Student: What are the two sequences?

Tutor: The target is a putative quinol monooxygenase from Litorimonas: MFMIIGQMTMAKEAMGSYAEDVQSLINDVVKEDGCEYYSLTVQDEEAGLISVTEIWSDEDALNVHLKQPWVQAFNEKYMSHLKSHSLKIYDGDYVRDF

The starting binder is a nanobody, numbered sequentially rather than by an antibody scheme: QVQLVESGGGLVQSGDSLRLSCTASGRTDSIYIMGWYRQAPGKRRELVADISLTGRTDYADSVKGRFTISRDNTKDTVYLQMNSLKPEDTAVYYCNAYSVSSLLFYWGKGTQVTVSS

Student: Where do they meet?

Tutor: The site includes the target's helical residues Glu59, Asp60, Asn63, Leu66, Lys67, Gln72 and Asn75, with strand residues such as His85 and Ile89. All structures and outcomes here come from prediction, not from laboratory measurement. Each variant is compared with the reference, meaning the best design so far.

Student: What does V100Y/F105H do in CDR3?

Tutor: It is computed to be strongly unfavorable. In the reference, the binder's Val100 makes a backbone hydrogen bond to target His85, and Phe105 rests against target Leu66, Lys67 and Gln72. The variant has no reliable pose, so its contacts are unknown and neither substitution can be singled out.

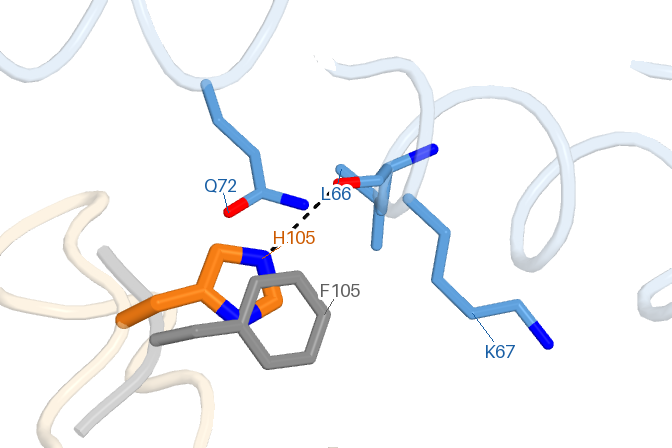
F105H beside target Leu66, Lys67 and Gln72, with the old side chain gray, the new one orange and target residues blue. Here and below, any dashes link polar atoms that lie close in one sampled model; the discussion ignores those that don't recur across predictions.

Student: What about S101D/L103F, in the same loop?

Tutor: That pair is computed to be favorable and becomes the reference. Asp101 keeps serine's backbone hydrogen bond to target His85. Leu103 touched only target Asn75, whereas Phe103 preserves the packing and backbone bond there and also reaches Met8, Leu82, His85 and Leu87. The ring plausibly fills a largely hydrophobic patch, though this variant doesn't isolate its contribution.

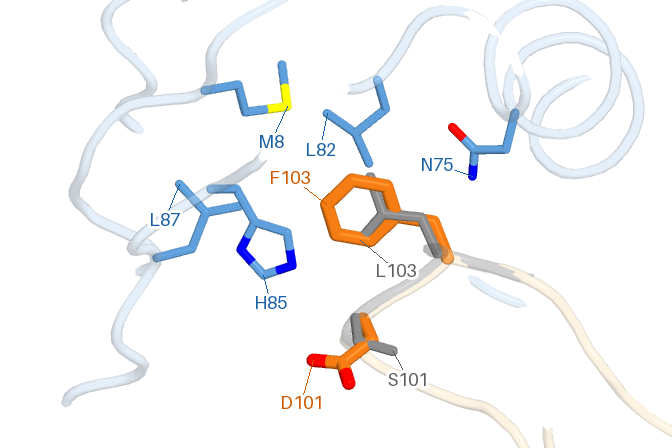
L103F and S101D with target Met8, Asn75, Leu82, His85 and Leu87.

Student: And Y98L/F103L, also in CDR3?

Tutor: The pair is computed to be highly unfavorable. Leu98 still meets target Leu66, as tyrosine did, but Leu103 gives up Met8, Leu82 and His85. The binder's Phe105 also loses target Leu66. Despite some new contacts elsewhere, removing both rings seems to loosen the loop's fit.

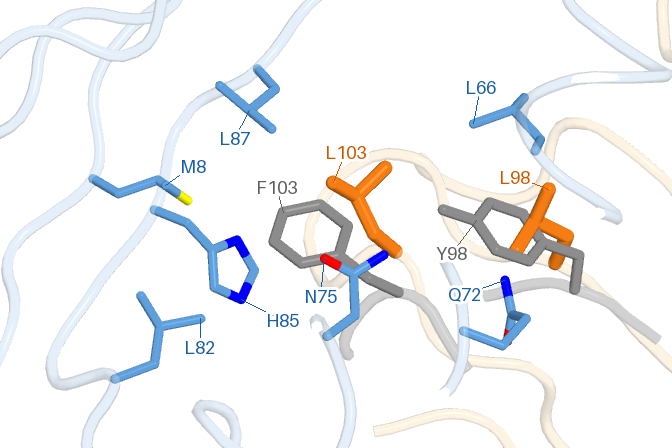
F103L and Y98L with target Met8, Leu66, Asn75, Leu82, His85 and Leu87.

Student: How does Y98M fare on its own?

Tutor: It is computed to be strongly unfavorable. Tyr98 lay against target Leu66, and with methionine no dependable pose emerges. I infer that a flexible hydrophobic chain cannot replace tyrosine's flat, rigid ring or its hydroxyl.

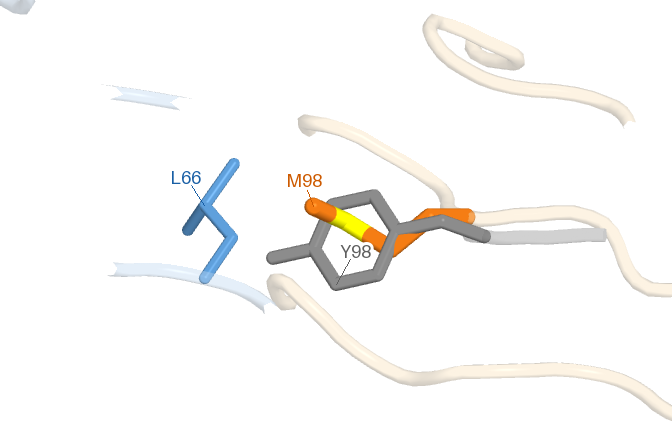
Y98M beside target Leu66.

Student: What happens with Y32S/Y98N?

Tutor: This too is computed to be very unfavorable. The binder's Tyr32, in CDR1, hydrogen-bonds to target Glu59 and packs against Leu66 and Ile89, while Tyr98 also covers Leu66. The variant's placement is too uncertain to describe, but small polar residues would probably cover that greasy surface poorly.

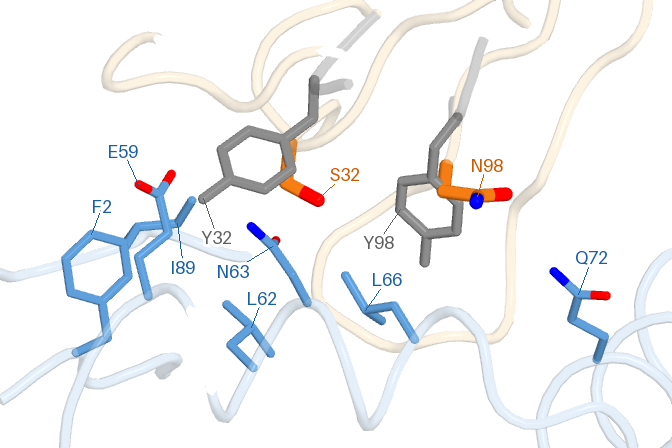
Y32S and Y98N with target Glu59, Leu62, Asn63, Leu66 and Ile89.

Student: What does S52Y do in CDR2?

Tutor: It is computed to be heavily unfavorable. Ser52 hydrogen-bonds to target Glu59. Tyrosine instead leans on Glu59 and Asn63 and bonds to Asn63. Other contacts appear, but the binder's Tyr32 loses target Leu66, Thr54 stops packing on Glu59, and Asp101 loses its bond to His85. The bulk apparently displaces the binder.

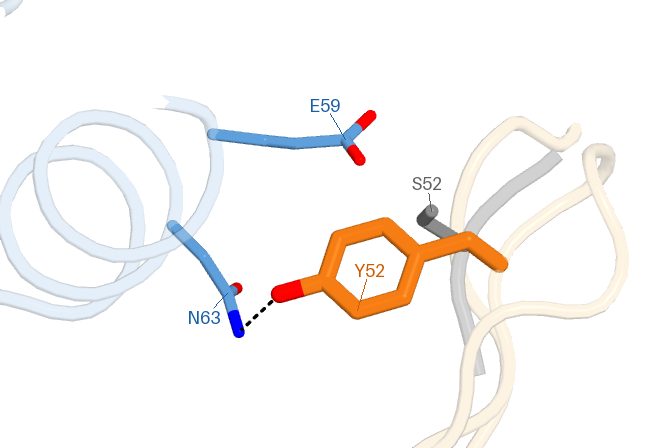
S52Y beside target Glu59 and Asn63.

Student: And F105E in CDR3?

Tutor: By itself, it is computed to be strongly unfavorable. Glutamate forms a salt bridge with target Lys67 and a backbone hydrogen bond to Gln72, but abandons the Leu66 contact that phenylalanine made. Exposed charges already interact well with water, so pairing them may not repay the lost hydrophobic packing.

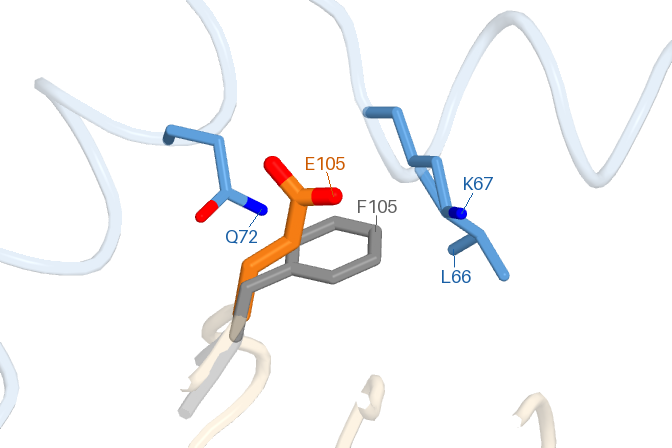
F105E with target Leu66, Lys67 and Gln72.

Student: How about S52T/D101V?

Tutor: That combination is computed to be unfavorable. Thr52 retains the hydrogen bond to target Glu59 and adds packing there, while Val101 retains the backbone bond to His85. However, the binder's Tyr32, Ile33 and Thr54 lose their packing on target Leu66, Asn63 and Glu59, respectively. Threonine's extra methyl may crowd the site, though valine could also be responsible.

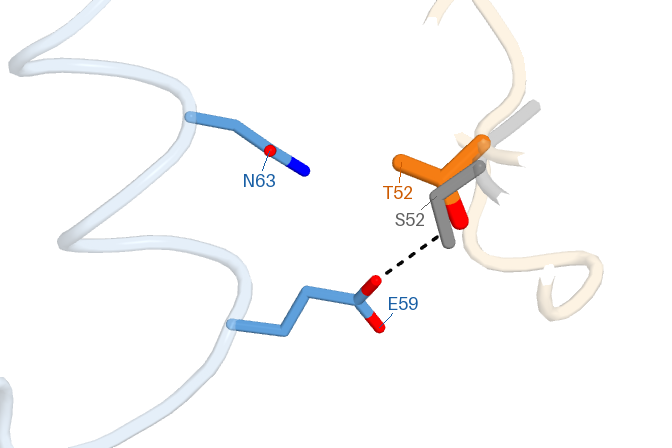
S52T beside target Glu59 and Asn63.

Student: What comes of R56Y in CDR2?

Tutor: It is computed to be about neutral, so the reference stands. Arg56 packs against target Glu59 and forms a salt bridge with Asp60. Tyrosine packs against both and hydrogen-bonds to Asp60, suggesting that a positive charge is optional here.

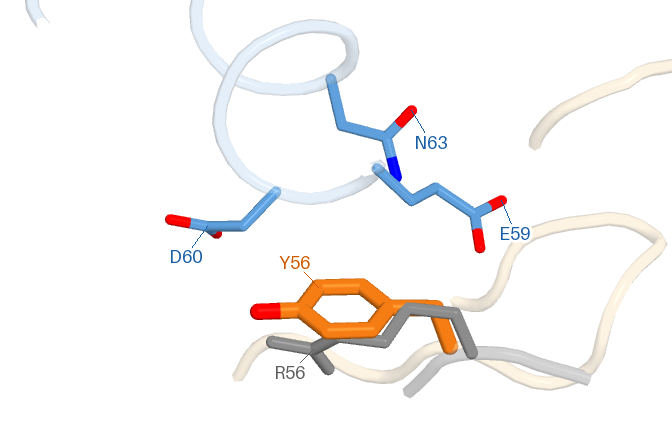
R56Y with target Glu59, Asp60 and Asn63.

Student: And Y32F in CDR1?

Tutor: Removing that hydroxyl is computed to be unfavorable. Phe32 cannot hydrogen-bond to target Glu59, and although it keeps Ile89, it trades Leu66 for Leu62. The hydroxyl probably helps position the ring as well as supplying a bond.

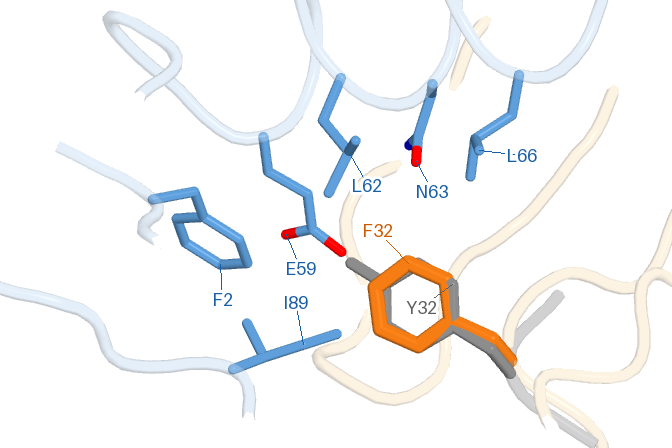
Y32F with target Glu59, Leu62, Leu66 and Ile89.

Student: What does S52H give?

Tutor: A result computed to be very unfavorable. Histidine keeps serine's hydrogen bond to target Glu59 and adds packing on Glu59 and Asn63. Yet the binder's Tyr32 and Ile33 lose target Leu66 and Asn63, and its Asp58 approaches the like-charged target Asp60. Every larger residue tried at 52 costs Tyr32 its Leu66 contact, which suggests that space is tight.

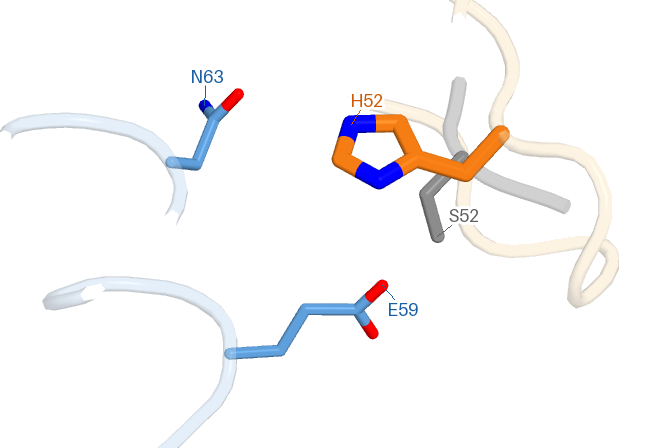
S52H beside target Glu59 and Asn63.

Student: How does Y32I/R56S compare?

Tutor: It is computed to be unfavorable. Ile32 only grazes target Leu66 and Ile89 and has no bond to Glu59. Ser56 hydrogen-bonds to target Asp60, replacing arginine's salt bridge and losing its packing on Glu59. Either loss could matter, although Y32F already indicates that position 32 is sensitive.

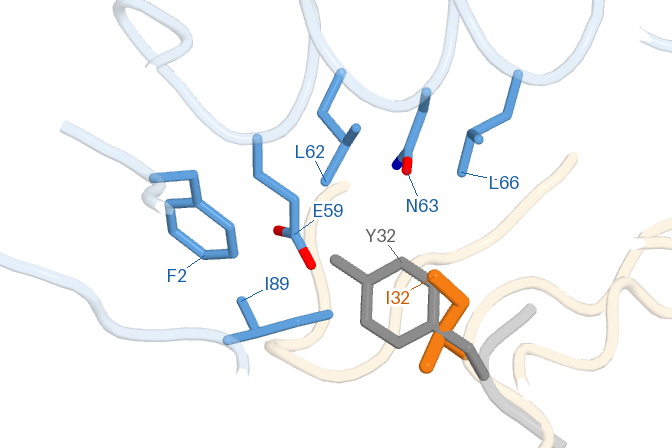
Y32I with target Glu59, Leu62, Leu66 and Ile89.

Student: What about Y98L/F105W in CDR3?

Tutor: Together they are computed to be strongly unfavorable. Leu98 stays on target Leu66, but Trp105 holds only Gln72, letting go of Leu66 and Lys67. The binder's Val100 and Phe103 also lose their backbone bonds to target His85 and Asn75. Tryptophan may fit poorly, but every variant replacing Tyr98 fares badly, so the cause is ambiguous.

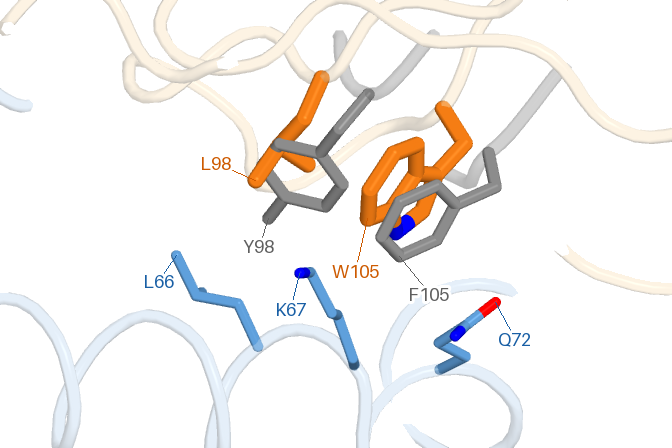
F105W and Y98L with target Leu66, Lys67 and Gln72.

Student: And F103L/F105N?

Tutor: This variant is computed to be highly unfavorable. Leu103 retreats from the hydrophobic patch to touch only target Asn75. Asn105 hydrogen-bonds to target Gln72 and the backbone of Leu66, but no longer packs on Leu66, and neither does the binder's Tyr32. The new polar bonds seem a poor exchange for the rings.

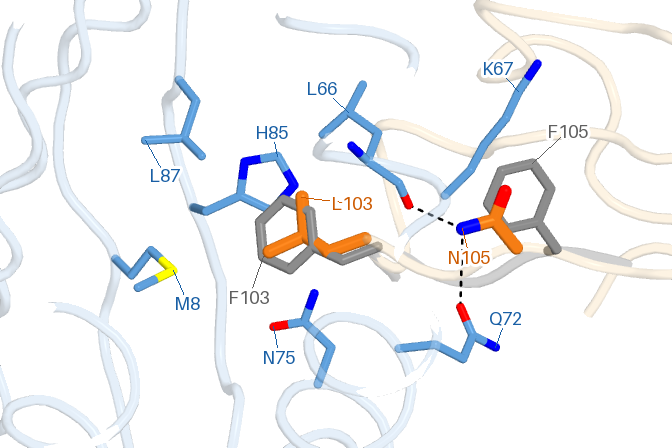
F103L and F105N with target Met8, Leu66, Lys67, Gln72, Asn75, His85 and Leu87.

Student: What happens with T54N/F105N?

Tutor: It is computed to be strongly unfavorable. In CDR2, Thr54 both packed against and hydrogen-bonded to target Glu59, whereas Asn54 finds no stable partner. Asn105 again swaps packing on target Leu66 for polar bonds. Both regions lose something, so the cost of T54N alone is unknown.

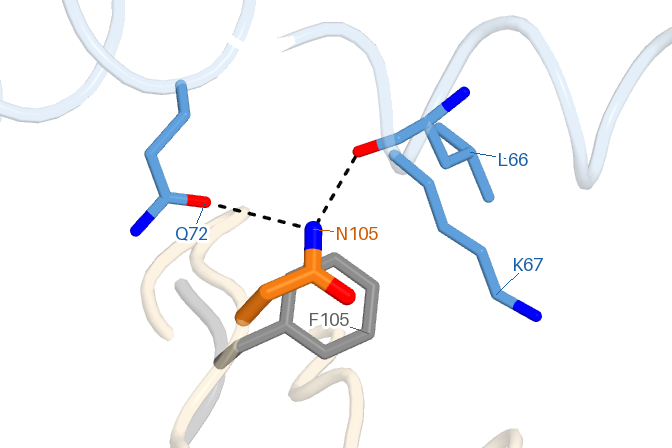
F105N with target Leu66, Lys67 and Gln72.

Student: How does I33L fare in CDR1?

Tutor: It is computed to be favorable, and the reference now includes it. Leucine packs against target Asn63 just as isoleucine did, while the binder's neighboring Tyr32 gains a hydrogen bond to Asn63. Moving the side chain's branch farther from the backbone may let the loop settle better.

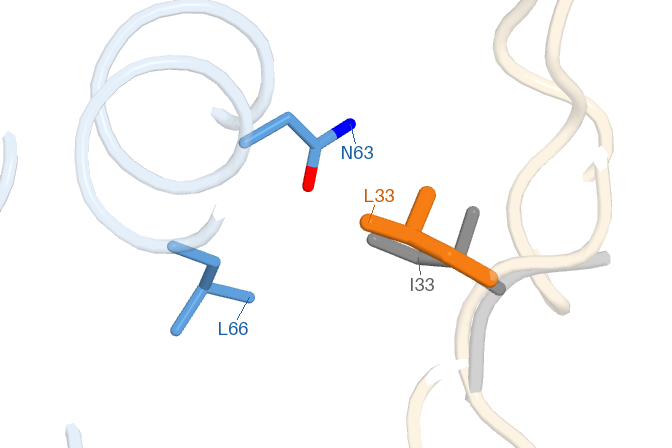
I33L beside target Asn63 and Leu66.

Student: And D58Y/V100T?

Tutor: The pair is computed to be favorable and is carried forward. In CDR2, Asp58 had a salt bridge with target Lys67, which Tyr58 merely brushes, while the binder's framework Leu47 now packs against that lysine. In CDR3, Thr100 keeps valine's backbone bond to target His85, but Asp101 loses its own. These contacts don't clearly explain the gain or show which substitution supplies it.

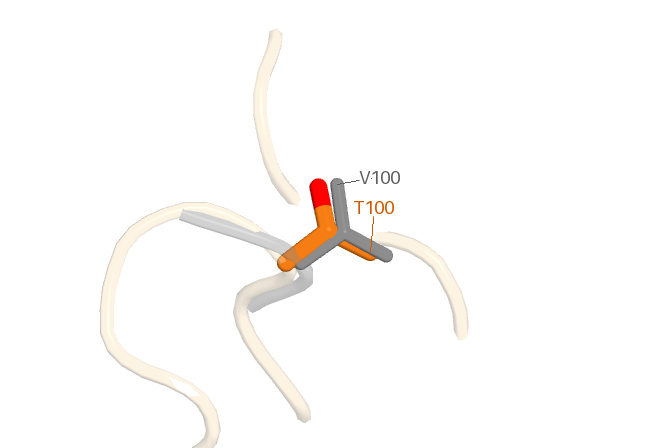
V100T, with no target residue near enough to be drawn.

Student: Which design is best overall?

Tutor: The one carrying I33L/D58Y/V100T/S101D/L103F. Relative to the start it is computed to be strongly favorable, with a confidently predicted interface, although real binding remains unknown.

Its sequence is: QVQLVESGGGLVQSGDSLRLSCTASGRTDSIYLMGWYRQAPGKRRELVADISLTGRTYYADSVKGRFTISRDNTKDTVYLQMNSLKPEDTAVYYCNAYSTDSFLFYWGKGTQVTVSS

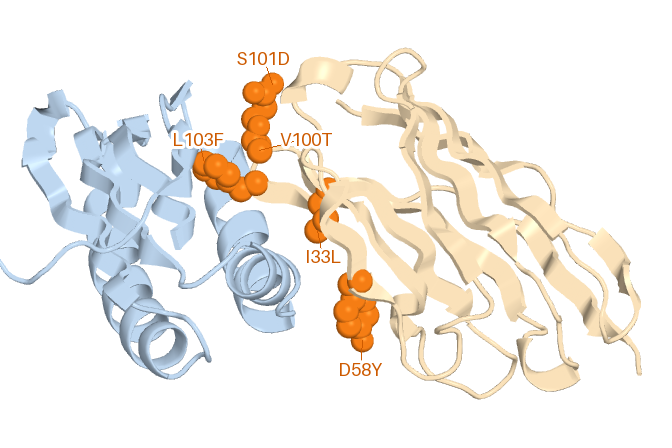
The whole final complex, with the target pale blue, the binder pale orange and side chains that differ from the start as orange spheres.

Student: So what does this target want from a binder?

Tutor: The predictions favor aromatic packing framed by well-placed polar bonds. The binder's Tyr32, Tyr98 and Phe105 cover target Leu66, and each has a single substitution that fares worse. Tyr32 also uses its hydroxyl, and bonds to target Glu59 and Asn63. Phe103 spans target Met8, Leu82, His85 and Leu87, a patch that leucine appears too small to fill. Leu104, never varied, lies against target Asn75, Glu76 and Met79.

Around target Glu59, the predictions favor small hydroxyl side chains, Ser52 and Thr54, while binder position 56 accepts arginine or tyrosine facing target Asp60. Leucine is preferred to isoleucine at 33. In the final model it joins the binder's Leu47 and Phe105 against target Lys67, which also forms a salt bridge with the binder's Asp50. The binder's backbone at 100 and 103 bonds to target His85 and Asn75.

The predictions argue against adding bulk at 52, replacing the tyrosines at 32 and 98, or trading Phe105 for a polar or charged residue. Here a new hydrogen bond or salt bridge seldom appears to make up for disturbed packing on target Leu66.